Designing a nanobody against a Halostagnicola DUF7344 domain

The site on this DUF7344 domain-containing protein from Halostagnicola poses a mixed chemical problem. Its largely helical surface sets nonpolar side chains among arginines and glutamates, so a binder must cover the greasy parts without burying charges that have no partner. All structures and binding effects described here are computed, and none is measured.

Target sequence: MSNDAVDPKVIDAVFDVLCKRDRRYALYFLLEHDRVSIQDLGNVVTGWVKADSSEIGHKDDRDTMVTAFRHRHVPLLIESSLVDYDEATESLSLSPCSDDARSLIERACAEETGA

Starting nanobody sequence: QVQLQESGGGLVQAGGSLRLSCAASGGLSGLRVVAWFRQAPGKAREFAAGIFLRIRFTDYEDSVKGRFTISRDNAKNTMYLQMNSLKPEDTAVYYCAAVDGNGDPPLDNPEDYDYWGKGTQVTVSS

In silico complex, binder last:
């Protein structure tokens, strides 16, 4: 709790998002990149997941991941107010969310990736 | 409790258009997601199009993208599916489905939807 107590509902939403590795990896990538299409985000996350398991990502893996992002992950990220969605370009960036939400994402990234 | 009623189905020639309606008793404002599923004879019920009502996010099954458009009319508490450039492969019973809960979004999984209409038949002749 830094300056103000964080709304419990905001904290719950952040943890619901962070409980899935694919969503965490998407948020980590968005920390470093301003605007990313759903297609590119799915491709990048597929690559990271496959690299972690020492496997090669195939087209079917990327297609499955992009579908999961379109149907599940992106809508949840938008509903949680963590990302800003541009319908015309089908792209995402991190929302100007509270410093506390961003700090949680950054901390999870440091712990999970060793950075 | 929400009740969904589809209308607008019928027989149309290939290349033609239809507009399906889904009226939501109790209104749209309490719903999180509304989707259209379709079931061709002998096949499983499959996702066609969906919209998150709380945010402006829509998605479509690949074979209908560019041809189908989902929209809403809040004043009439009605969702629409505009179907253009219809093909015989689009022949199916079309169902409107909705959910008002939280958790993981259910766009493509019919078992995650709580409310279902009775369906409307769309038949596209060659």
């Amino acid at each position: 709790m830094s300056n103000d107590a964080v709304d419990p509902k905001v904290i719950d939403a952040v943890f619901d998002v962070l409980c899935k590795r694919d969503r965490r990896y998407a948020l980590y990538f968005l920390l470093e990149h301003d605007r990313v299409s759903i297609q590119d985000l799915g491709n990048v996350v597929t690559g990271w997941v496959k690299a972690d398991s020492s496997e090669i990502g195939h087209k079917d893996d990327r297609d499955t991941m992009v579908t999961a992002f379109r149907h599940r992950h992106v809508p949840l990220l938008i509903e949680s107010s963590l990302v800003d969605y541009d319908e015309a370009t089908e792209s995402l960036s991190l929302s100007p969310c509270s410093d506390d939400a961003r700090s949680l994402i950054e901390r999870a990234c440091a712990e999970e990736t060793g950075a | 409790q929400v009740q969904l009623q589809e209308s607008g189905g019928g027989l149309v020639q290939a290349g033609g258009s239809l507009r399906l309606s889904c009226a939501a008793s109790g209104g749209l404002s309490g719903l999180r997601v509304v989707a259209w599923f379709r079931q061709a004879p002998g096949k499983a019920r499959e996702f066609a199009a969906g919209i998150f009502l709380r945010i402006r996010f829509t998605d479509y099954e690949d074979s209908v993208k560019g041809r189908f458009t989902i929209s809403r009319d809040n004043a009439k508490n009605t969702m629409y599916l505009q179907m253009n450039s219809l093909k015989p492969e689009d022949t199916a019973v079309y169902y409107c489905a909705a959910v008002d809960g939280n958790g993981d979004p259910p766009l493509d999984n019919p078992e995650d939807y709580d409310y279902w209409g009775k369906g409307t038949q769309v038949t596209v002749s060659s």

Numbering runs sequentially along each chain, without an antibody scheme. At the start, the binder's CDR2 residues Phe52, Ile55 and Phe57 gather around target Pro75, while CDR3 lies against target His71 and Arg72. Each trial is made on, and compared with, the best design so far, called the template.

Trial 1 makes the change R56Y, and predicted binding is reduced. Binder Arg56, in CDR2, has no stable contact with the target, and the tyrosine variant cannot be placed reliably. The contacts do not explain the loss, and Arg56 stays.

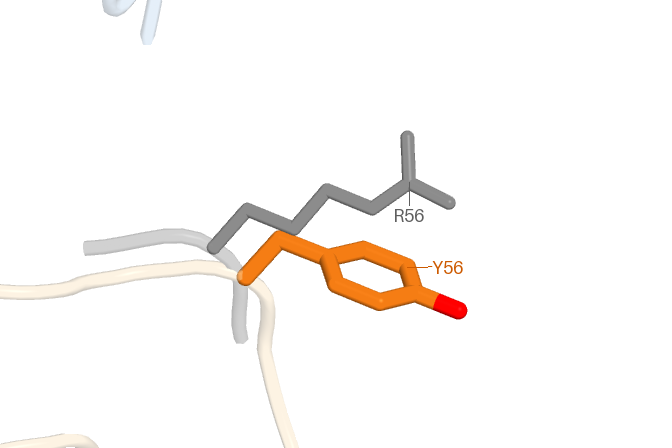
R56Y, with no target residue near enough to draw; close-ups show the old side chain in gray, the new in orange and target residues in blue. Dashes in these pictures mark polar contacts in a single prediction; the text goes by what most predictions agree on, which may be fewer bonds.

Trial 2 introduces P105L in CDR3, and predicted binding is greatly improved. Binder Pro105 rests against target Arg72 and Leu76 and hydrogen-bonds to Arg72 through its backbone, whereas leucine only grazes His71 and Arg72. Its own contacts hardly account for the gain; removing the proline ring may let the loop settle more favorably. This variant becomes the template.

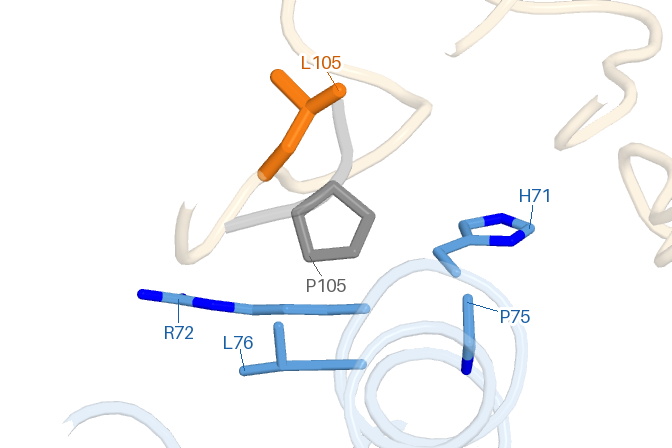
P105L beside target His71, Arg72, Pro75 and Leu76.

With S29D in trial 3, predicted binding is essentially unchanged. Neither serine nor aspartate at this CDR1 position keeps contact with the target, so the added charge has no evident partner. The template retains Ser29.

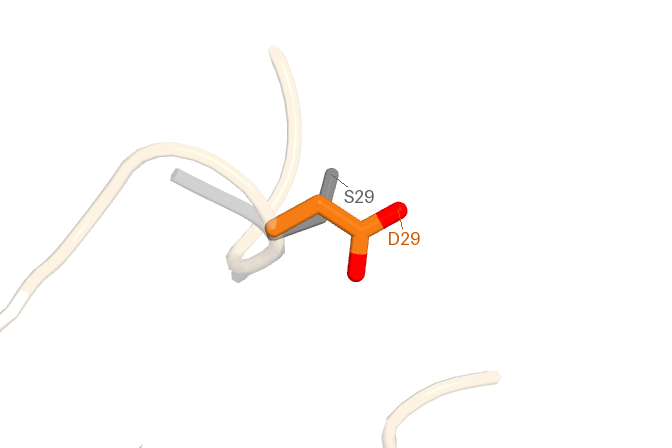
S29D, with no target residue within drawing range.

Trial 4, D104E, reduces predicted binding. In CDR3, binder Asp104 forms salt bridges with target Arg23 and Arg72 and lies against Arg72 and Leu76. Glutamate keeps the bridges but loses Leu76, suggesting that the shorter acid fits more snugly. Asp104 is kept.

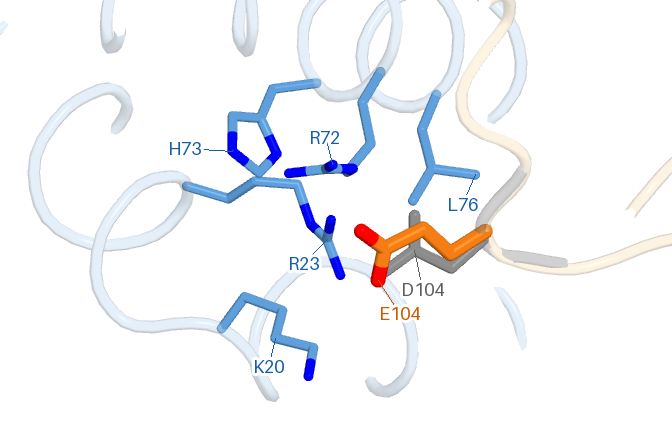
D104E among target Lys20, Arg23, Arg72, His73 and Leu76.

Trial 5 combines F57Y+N102T, and predicted binding is sharply reduced. Binder Phe57 sits against target Arg70, Val74, Pro75, Ile78 and Tyr85, while Asn102 in CDR3 has no lasting contact. The variant yields no dependable binding arrangement, and the loss cannot be assigned to either change. Both are dropped.

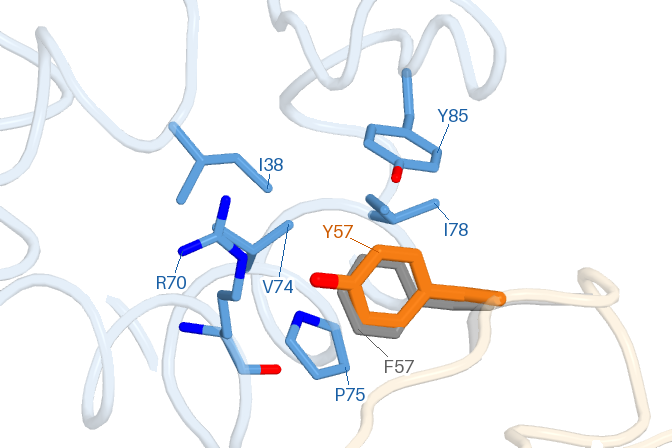
F57Y overlaid on the earlier design's pose, with target Ile38, Arg70, Val74, Pro75, Ile78 and Tyr85.

For F52Q+L107I, trial 6, predicted binding is greatly reduced. Binder Phe52 covers target Pro75, and Leu107 in CDR3 rests on target His71, with a hydrogen bond between their backbones. The variant's position is uncertain. A polar glutamine may cover proline poorly, or isoleucine's branching near the backbone may disturb the loop, but the trial cannot separate these. The template stands.

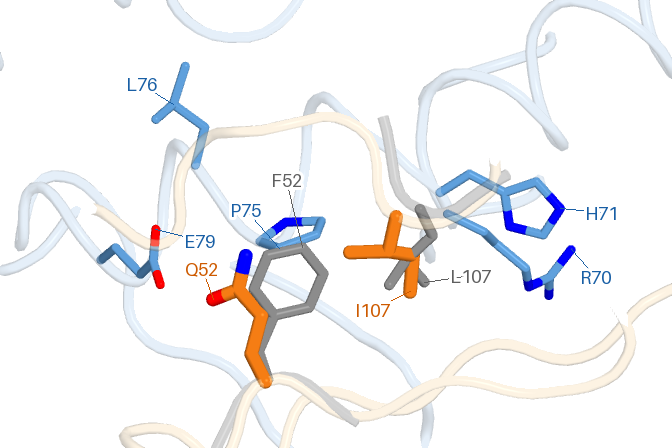
F52Q+L107I overlaid on the earlier design's pose, near target Arg70, His71, Pro75, Leu76 and Glu79.

P106D, in trial 7, leaves predicted binding about level. Proline and aspartate at this CDR3 position both lean on target Arg72, and the acid gains no salt bridge there. Elsewhere, binder Lys65 loses its bridge to target Glu90. The change is not carried forward.

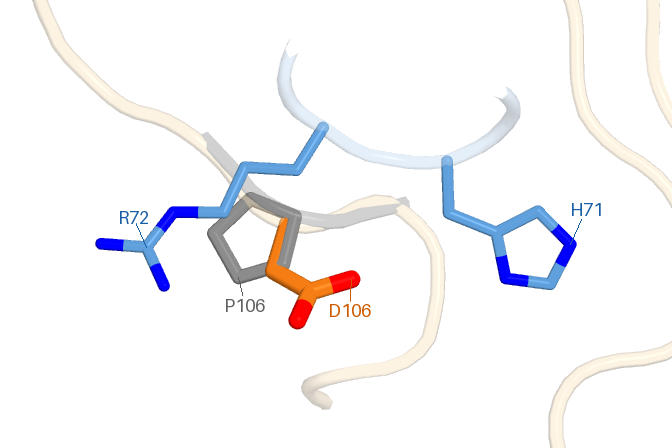
P106D next to target His71 and Arg72.

Trial 8 makes D59G in CDR2, and predicted binding is improved. Binder Asp59 presses against target Arg70 and His71 and hydrogen-bonds to the histidine. Glycine scarcely reaches His71, but neighboring binder Tyr60 gains a backbone hydrogen bond to it. Removing the side chain plausibly lets the backbone approach. The template now includes Gly59.

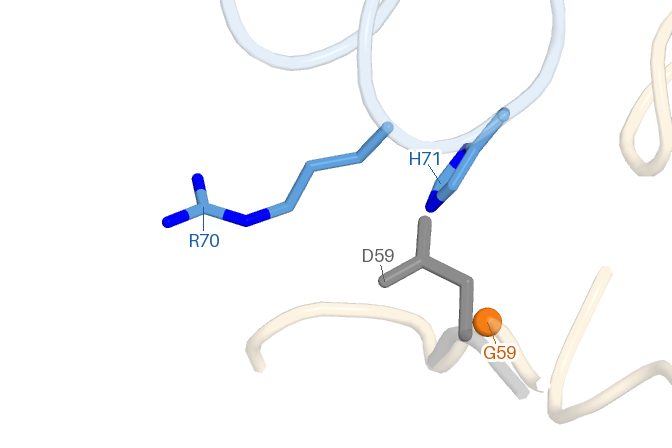
D59G facing target Arg70 and His71.

In trial 9, F52M, predicted binding is strongly reduced. Binder Phe52 lies against target Pro75 and Glu79 in this template, and the methionine variant has no reliable placement. Methionine is also nonpolar, so the flat, rigid ring may matter beyond simple hydrophobicity. Phe52 remains.

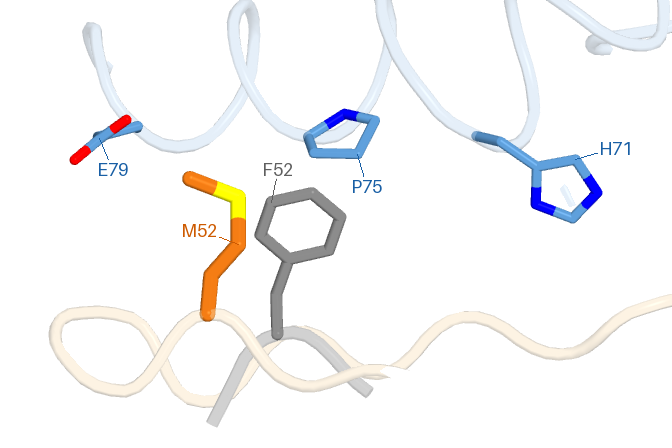
F52M near target His71, Pro75 and Glu79.

Trial 10 tests I55N, and predicted binding is much reduced. Binder Ile55 nestles against target Pro75, Ile78 and Glu79. Asparagine still touches Ile78 and adds a hydrogen bond to the Pro75 backbone, which apparently cannot repay the lost nonpolar fit. Isoleucine is retained.

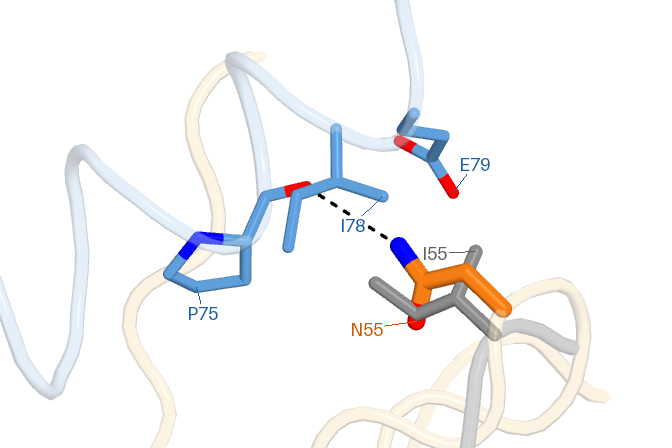
I55N against target Pro75, Ile78 and Glu79.

R32F, in trial 11, brings a large reduction in predicted binding. Binder Arg32, in CDR1, forms a salt bridge with target Glu79, while phenylalanine finds no consistent contact. Losing that charge pair is the likely cost, and Arg32 stays.

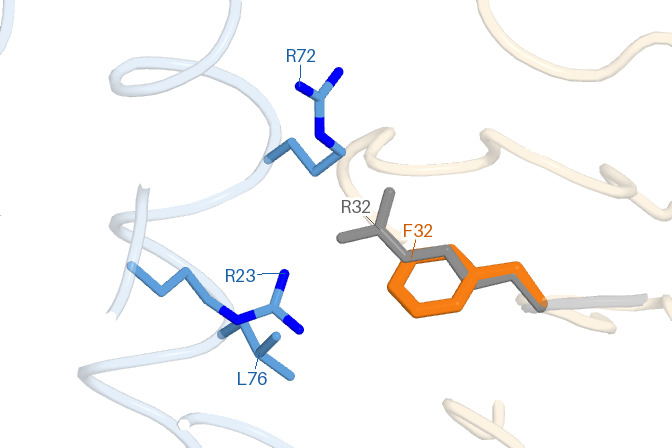
R32F with target Arg23, Arg72 and Leu76, the old binder overlaid on the new pose.

Trial 12 tries I55W, and predicted binding is heavily reduced. Binder Ile55 fits against target Pro75, Ile78 and Glu79, but with tryptophan no trustworthy complex emerges. Together with the asparagine result, this suggests a spot suited to a compact nonpolar side chain. The template is kept.

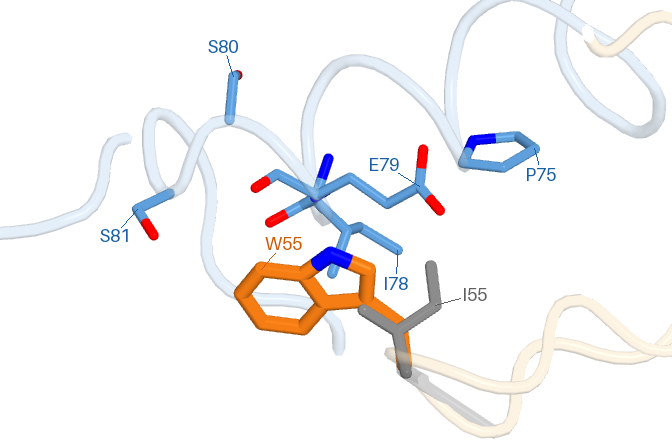
I55W overlaid on the earlier design's pose, beside target Pro75, Ile78, Glu79, Ser80 and Ser81.

With F52K in trial 13, predicted binding is again greatly reduced. Lysine might in principle pair with target Glu79, but it removes the ring covering Pro75, and the variant cannot be positioned with confidence. Like glutamine and methionine, it lacks an aromatic face, which may be the common problem. Phe52 is kept.

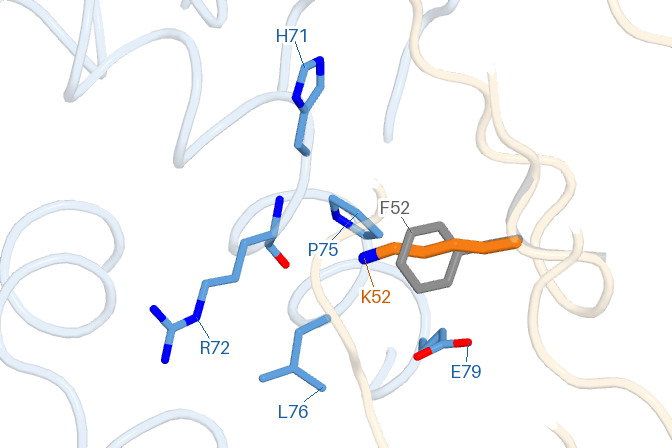
F52K overlaid on the earlier design's pose, among target His71, Arg72, Pro75, Leu76 and Glu79.

Trial 14 pairs F57Y+P106S, and predicted binding is improved. Binder Tyr57 preserves phenylalanine's contacts with target Arg70, Val74, Pro75, Ile78 and Tyr85, and adds a hydrogen bond to the Arg70 backbone. Ser106 rests on target Arg72, as proline does. The new bond may help, but neither change is isolated. Tyr57 also appears in trial 5, so the accompanying change or the different template presumably matters. Both changes enter the template.

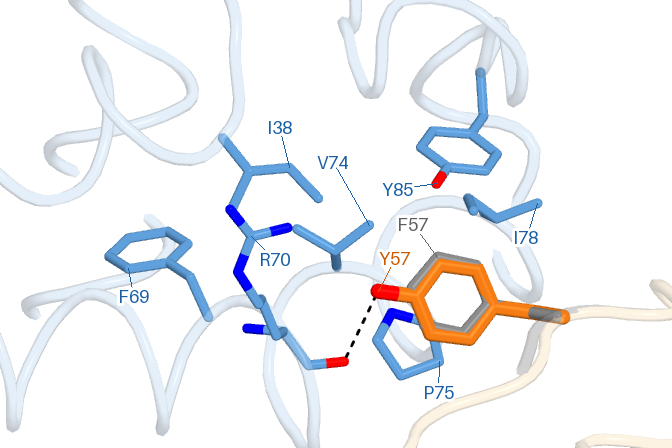
F57Y surrounded by target Ile38, Phe69, Arg70, Val74, Pro75, Ile78 and Tyr85.

In trial 15, G59R, predicted binding is reduced. Binder Gly59 has no persistent target contact. Arginine reaches target Arg70 and His71 and forms a salt bridge with Glu90, but brings its positive charge close to Arg70. Binder Tyr60 and Asp108 lose their hydrogen bonds to His71, and binder Lys65 is no longer near Arg70. As with aspartate, a side chain here seems to obstruct the backbone's approach. Gly59 stays.

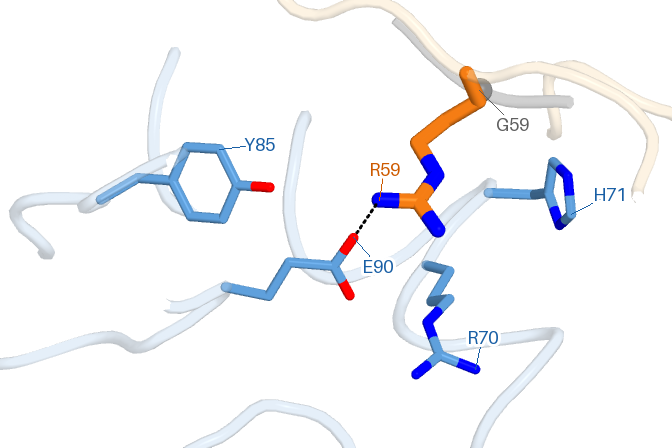
G59R near target Arg70, His71, Tyr85 and Glu90.

The best design overall comes from trial 14 and carries F57Y+D59G+P105L+P106S. Its predicted binding is greatly improved over the start, and its interface is modelled with confidence.

Final nanobody sequence: QVQLQESGGGLVQAGGSLRLSCAASGGLSGLRVVAWFRQAPGKAREFAAGIFLRIRYTGYEDSVKGRFTISRDNAKNTMYLQMNSLKPEDTAVYYCAAVDGNGDLSLDNPEDYDYWGKGTQVTVSS

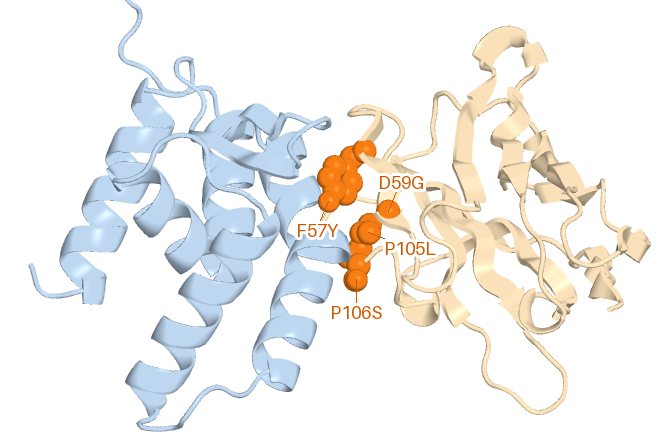
The final complex, with the target in pale blue, the binder in pale orange and side chains that differ from the start as orange spheres.

For this target, the predictions favor a closely fitted cover over Val74, Pro75 and Ile78, supplied by binder Phe52, a compact nonpolar Ile55 and an aromatic residue at 57, where tyrosine can also hydrogen-bond to the target backbone. They favor charge pairs around that patch: binder Arg32 with target Glu79, and the short Asp104 with target Arg23 and Arg72. Target His71 is held by binder Phe47, Tyr60, Leu107 and Asp108, with glycine at 59 apparently making room. In CDR3, leucine is preferred to proline at 105, while 106 appears more tolerant.

The predictions argue against removing the ring at 52, placing polar or bulky residues at 55, removing the charge at 32, lengthening the acid at 104, filling position 59 or putting tyrosine at 56. An extra hydrogen bond or salt bridge seems a poor trade here when it disrupts the surrounding fit.